Student: Which surface of the target does this minibinder cover?

Tutor: It covers a mostly helical face of a DUF3572 domain-containing protein from Pseudomonadota, laying two helices across a mix of hydrophobic and charged side chains. The structures are computed, so every effect on binding is a prediction rather than a measurement.

Student: The target sequence is: MKSEQAETIALQALSFLVRDDKLLSHFLMTTGLTPQELKKRIREPDLLGGVLDAILSNDTILLDFCNATSLSPETIVMARRALPGGFTIE

The 68-residue starting binder is: SPRMRRIRQLGRRITALLDHVTALVIEINDVRAKGLPGAPERAAALQEQIIENRIAAISAADEKMRFQ

Predicted structure:
């Protein structure tokens, strides 16, 4: 998967989080990001990888996102691997 | 209450901004598929609008969370 496609998917995931106060609040709390930092770093591949990590961290969130976008979970995993930070073992 | 009215107003704003992003993404795909002269420049302009709408949606979401 090309990085441009992965970034597009990650930005879809970001929009998905922004629509839901609980998801966005949890993302900000677990990453330590402020909303201001999120806005400033919105184009950064490292941040976008972190957004996909948040989606991939919970099966319910992942399935809801995939259903909303018609993307497969495999496609989300491929997008995460195409962004910096890469796949982590844990 | 004025607080609850503001929360609902911000929720509607977030939805409108992100629905507009969806429409712009559809337009980018159409522009690229047609491949007419100026397509890369038009797509770049649309991408800037998408980013502006996402940033505005994050600001609205930040304000909304402060009321909760």
């Amino acid at each position: 998967m090309k990085s441009e496609q992965a970034e597009t998917i990650a930005l879809q995931a970001l929009s998905f989080l922004v629509r839901d106060d609980k998801l966005l609040s949890h993302f900000l709390m677990t990453t330590g990001l402020t909303p201001q930092e999120l806005k400033k770093r919105i184009r950064e591949p490292d941040l976008l990888g972190g957004v996909l990590d948040a989606i991939l961290s919970n099966d319910t969130i992942l399935l809801d996102f995939c259903n909303a976008t018609s993307l497969s979970p495999e496609t989300i995993v491929m997008a995460r691997r195409a962004l910096p930070g890469g796949f982590t073992i844990e | 209450s004025p607080r609850m009215r503001r929360i609902r107003q911000l929720g509607r704003r977030i939805t409108a901004l992100l629905d507009h992003v969806t429409a712009l993404v559809i337009e980018i795909n159409d522009v690229r598929a047609k491949g007419l002269p100026g397509a890369p420049e038009r797509a770049a302009a649309l991408q800037e609008q998408i980013i502006e709408n996402r940033i505005a949606a994050i600001s609205a979401a930040d304000e909304k969370m402060r009321f909760q």

Each mutant is compared with the parent sequence, the best design so far, and only improvements carry forward. Binder K64, in helix 2, rests against target D21 and forms a salt bridge with it. How would you characterise K64D?

Tutor: Predicted binding is severely impaired, with no reliable placement on the target. Reversing the charge probably turns attraction to D21 into repulsion.

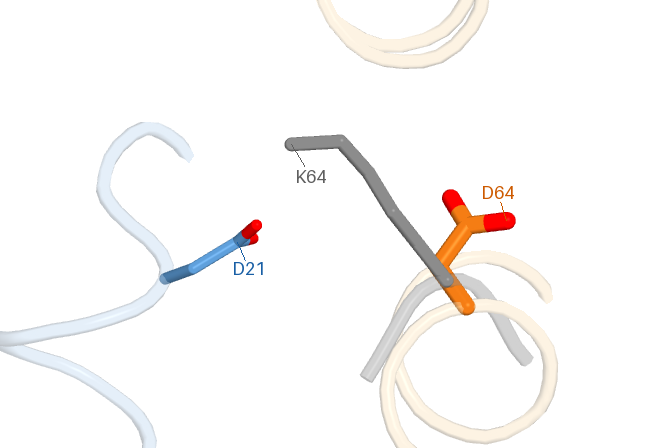
K64D overlaid on the parent pose near target D21, with the old side chain gray, the new one orange and target residues blue. In every panel, a dashed line is a polar contact in that particular model; the text follows the consensus of the predictions, so the two can differ.

Student: Binder A61, in helix 2, grazes target V18 and L24. Does A61G undermine what the parent sequence does well?

Tutor: Yes, predicted binding falls sharply, and no convincing complex emerges. Glycine may loosen the helix while removing a small hydrophobic contact.

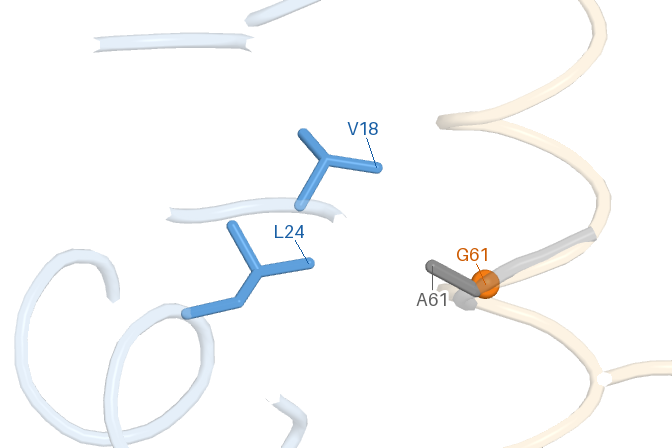
A61G overlaid on the parent pose, with target V18 and L24.

Student: In helix 1, binder D19 forms a salt bridge with target R19. Is D19P a stronger binder or a weaker one?

Tutor: A much weaker one, by prediction, with an uncertain binding position. Proline removes the charge and likely distorts the helix, though this mutant cannot separate those effects.

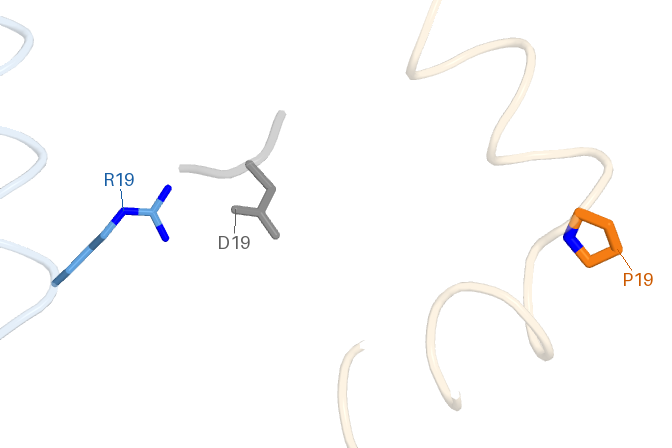
D19P overlaid on the parent pose, with target R19.

Student: Binder P40, early in helix 2, has no lasting target contact. After P40E, is binding more or less avid?

Tutor: More avid, the prediction suggests, so P40E joins the parent sequence. Glutamate makes no lasting contact either, leaving the gain unexplained by the interface. An effect on the binder's own fold or charge is possible.

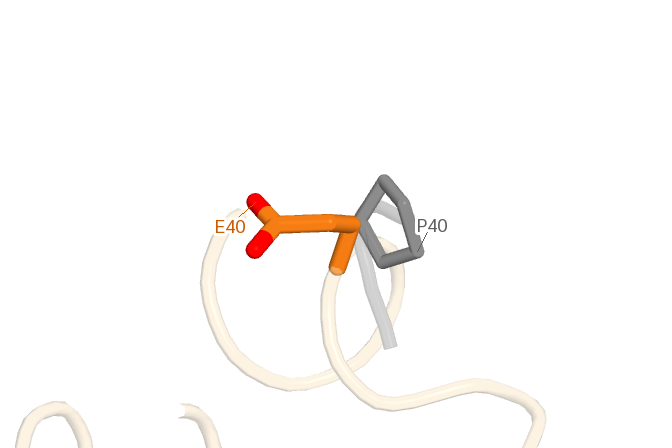
P40E, with no target residue near enough to draw.

Student: Binder I14, in helix 1, sits against target V18. Is I14S likely to be harmful?

Tutor: Yes, it is predicted to be very harmful, and the binder has no dependable placement. Small, polar serine probably cannot supply isoleucine's hydrophobic packing.

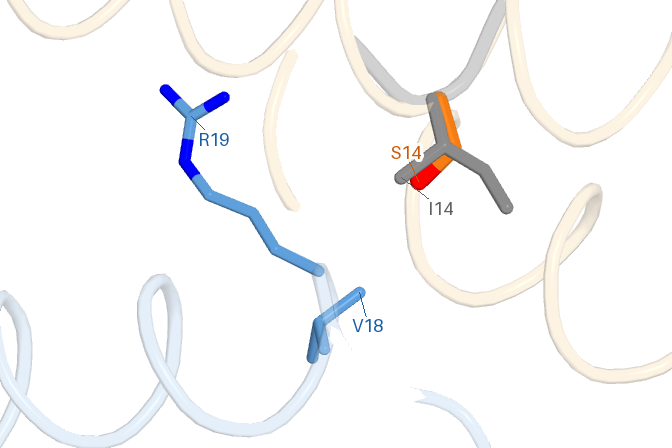
I14S overlaid on the parent pose, with target V18 and R19.

Student: Returning to binder A61 and its light contact with target V18 and L24, should we expect A61W to improve things?

Tutor: No, expect a steep decline. The complex is poorly defined, perhaps because tryptophan needs far more room than this site offers.

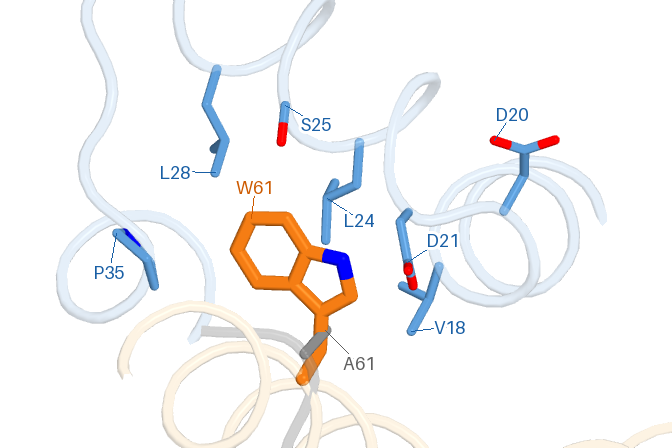
A61W among target residues including V18, D21, L24 and L28.

Student: Binder E52, in helix 2, makes no persistent target contact. What is the outcome of E52Q?

Tutor: Predicted binding improves, and E52Q is kept alongside P40E. Glutamine also lacks a persistent contact, and binder R54 loses its packing against target I42, so the contacts do not explain the benefit.

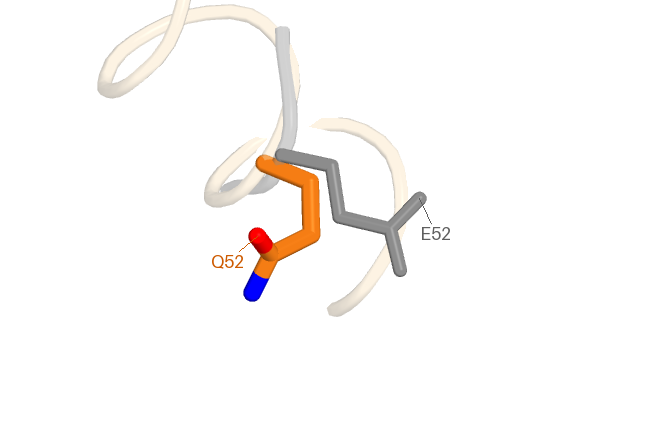
E52Q, with no target residue close enough to show.

Student: Binder I55, in helix 2, leans on target K39. Does I55W undermine the parent sequence?

Tutor: Yes, it badly undermines predicted binding, leaving no trustworthy arrangement of the pair. The large ring may not fit where compact isoleucine does.

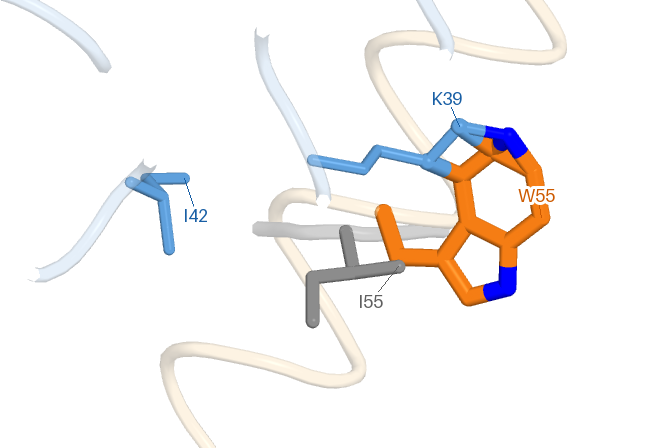
I55W beside target K39 and I42.

Student: Binder A61 still brushes target V18 and L24. Does A61M make a stronger binder or a weaker one?

Tutor: A far weaker one is predicted, without a clear binding position. With glycine and tryptophan also faring poorly, the inference is that this spot needs alanine's combination of small size and helix preference.

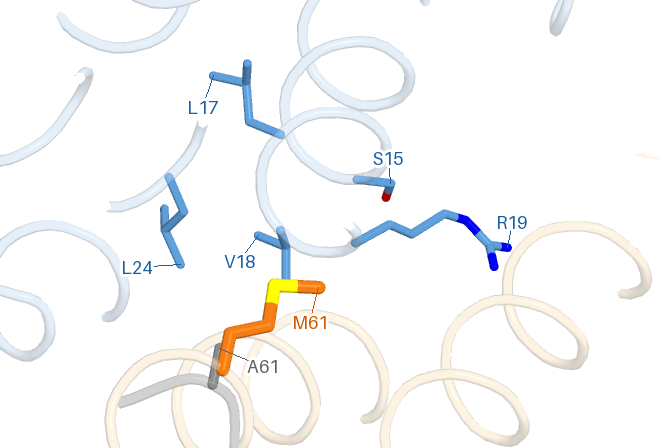
A61M overlaid on the parent pose, with target residues including S15, V18 and L24.

Student: Binder L18, in helix 1, nestles against target S15, V18 and R19, with a backbone hydrogen bond to R19. Does L18W bind more or less avidly?

Tutor: Much less avidly, according to the prediction, which gives no reliable complex. Leucine seems to fit a shallow site that tryptophan would crowd.

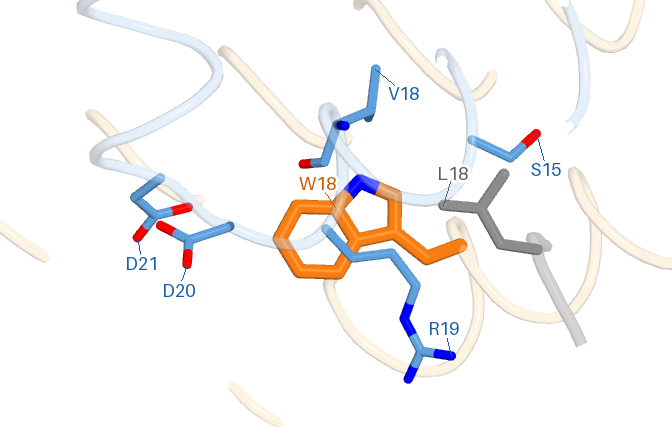
L18W with target residues including S15, V18 and R19.

Student: Binder T15, also in helix 1, only just reaches target R19. Is T15M likely to hurt binding?

Tutor: Yes, a large loss is predicted, and the binder's placement becomes uncertain. The original contact is too slight to explain that, although a longer side chain might disturb the packing around R19.

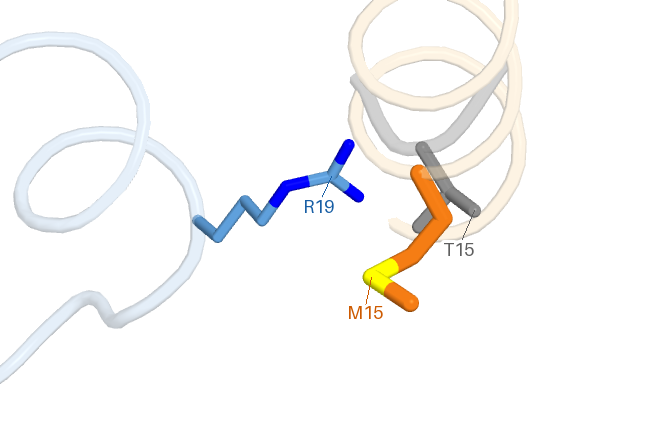
T15M overlaid on the parent pose, with target R19.

Student: If that same threonine at the edge of target R19 becomes glutamate, should we expect T15E to improve the binder?

Tutor: No, expect a large decline. Glutamate only grazes R19. Binder R54 regains target I42, but binder D19 loses its salt bridge, and binder L18 and M65 lose target V18 and S25, respectively. As with methionine, extra length may unsettle the neighbours, even when the charge looks complementary.

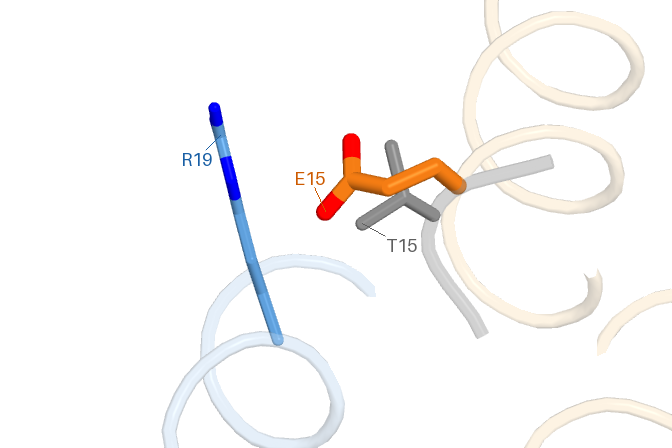
T15E beside target R19.

Student: Binder S59, in helix 2, hydrogen-bonds to target K39. How does S59A turn out?

Tutor: Predicted binding is greatly impaired. Alanine makes only glancing contact with K39, although binder R54 regains target I42. Losing the hydroxyl, and with it the hydrogen bond, is the likely cost.

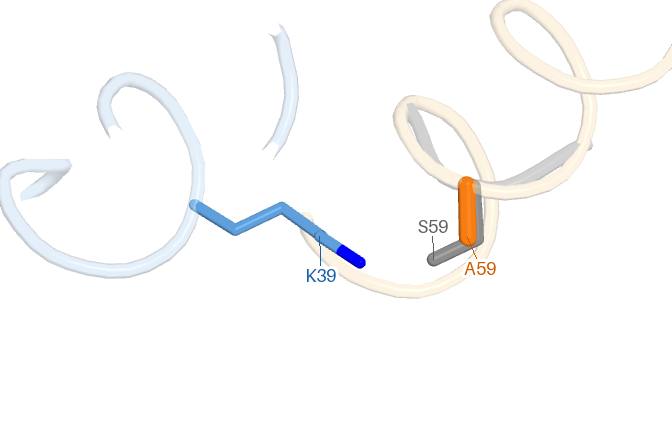
S59A beside target K39.

Student: Binder A45, in helix 2, has no regular partner on the target. Does A45E undermine the parent sequence?

Tutor: No, it roughly keeps pace in the prediction, and is not retained. Glutamate finds no regular partner either. Binder I14 and R54 pick up packing with target V18 and I42, while binder D62 loses a hydrogen bond to target Q36. Those shifts may offset one another.

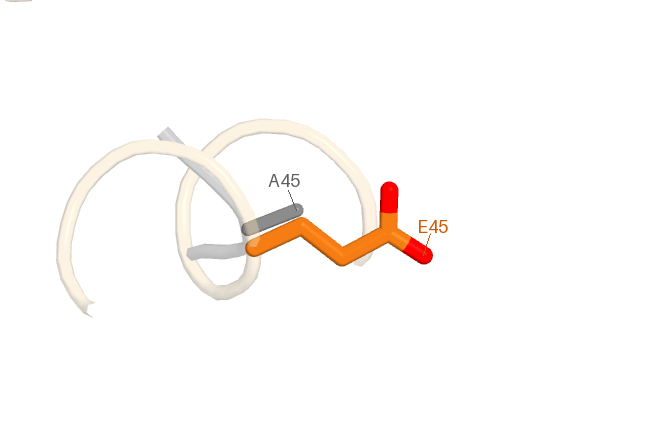
A45E, with no target residue within drawing range.

Student: Back at binder I55, which lies against target K39, is I55D stronger or weaker?

Tutor: Far weaker, by prediction, with no settled binding arrangement. Aspartate could in principle pair with lysine, but isoleucine probably uses the hydrocarbon part of that side chain. Together with I55W, this suggests that both shape and hydrophobicity matter.

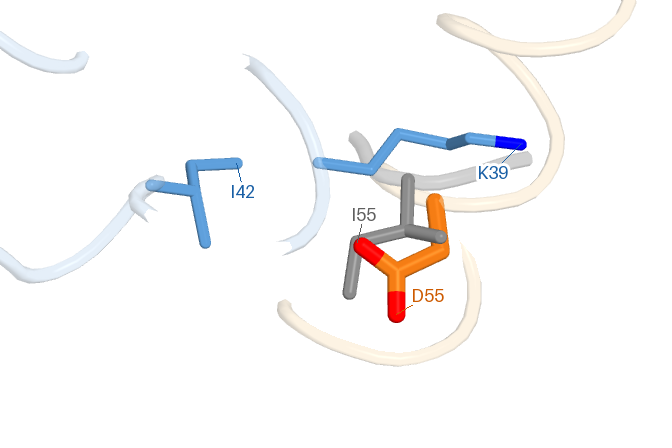
I55D overlaid on the parent pose, with target K39 and I42.

Student: Binder R66, late in helix 2, lightly contacts target Q36. After R66Y, is binding more or less avid?

Tutor: Less avid in the prediction. Tyrosine keeps no steady contact, and binder D62 loses its hydrogen bond to Q36. Arginine may help organise that polar edge.

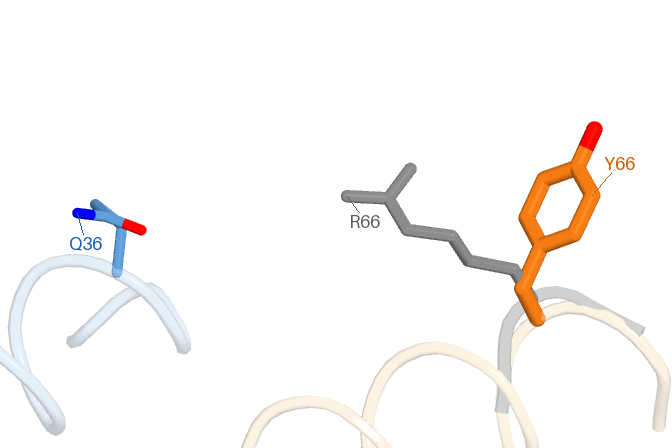
R66Y near target Q36.

Student: Binder R54, in helix 2, lies against target L11 and hydrogen-bonds to target S15. Is R54I likely to be harmful?

Tutor: No, it is predicted to be beneficial, and it joins the parent sequence. Isoleucine contacts target L11, L14, S15 and I42. Binder V25 gains packing with target Q12, and binder R32 meets target E4 and hydrogen-bonds to its backbone, while binder M65 loses target S25. A compact nonpolar side chain probably suits this largely hydrophobic patch and may let helix 1 settle closer.

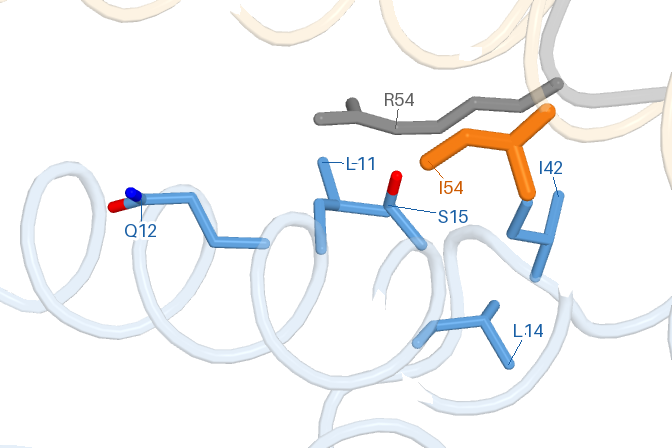
R54I with target L11, Q12, L14, S15 and I42.

Student: Binder Q47, in helix 2, hydrogen-bonds to target T8 and rests on target L11. Should we expect Q47L to improve binding?

Tutor: No, expect no meaningful change, so the parent sequence stays. Leucine only skims T8 and L11, which suggests that glutamine's hydrogen bond contributes little overall.

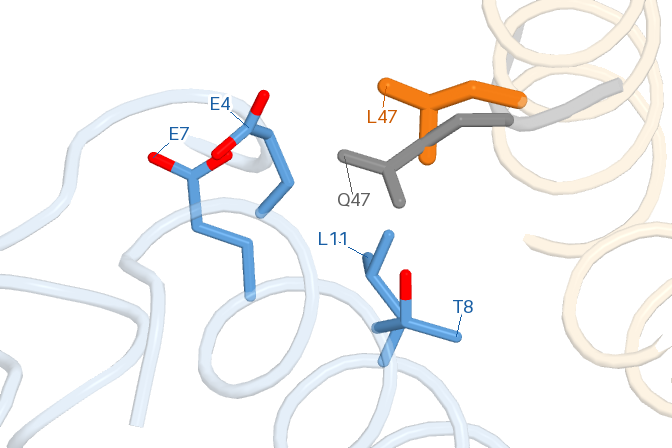
Q47L with target E4, E7, T8 and L11.

Student: Which design comes out best overall?

Tutor: The one with the replacements P40E, E52Q and R54I. Its predicted binding is far better than the starting binder's, and its interface is modelled with confidence. Its sequence is: SPRMRRIRQLGRRITALLDHVTALVIEINDVRAKGLPGAEERAAALQEQIIQNIIAAISAADEKMRFQ

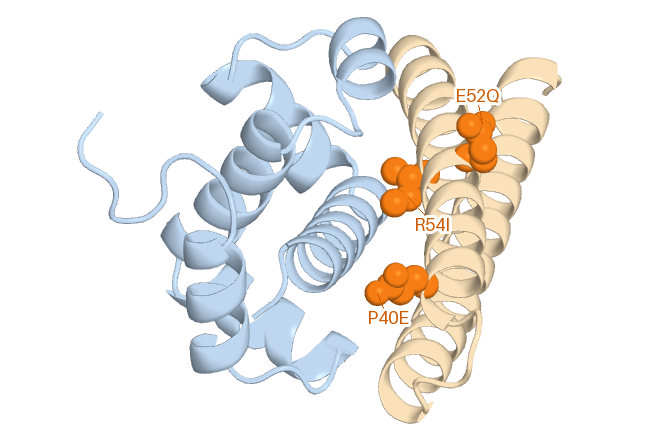
The whole final complex, with the target pale blue, the binder pale orange and the side chains that differ from the start as orange spheres.

Student: So what does this target want from a binder?

Tutor: The predictions favor a closely fitted hydrophobic centre. On the binder, that means isoleucine at 54 for the patch around target L11, L14 and I42, isoleucine at 55 against target K39, and I14, L18 and a small A61 near target V18. Binder I50, I51, I58 and M65 add modelled packing, though no mutant tests them.

Around that centre, they favor matched polar partners: binder K64 with target D21, binder D19 with target R19, and binder S59 with target K39. Binder E48 also pairs with target R43, but is untested. They prefer to keep binder T15 and R66, and favor E40 and Q52 for reasons the contacts leave open.

They disfavor tryptophan at binder positions 18, 55 and 61, longer side chains at 15 and 61, small polar ones at 14 and 55, a negative charge facing target D21, and proline or glycine in the helical stretches that meet the target.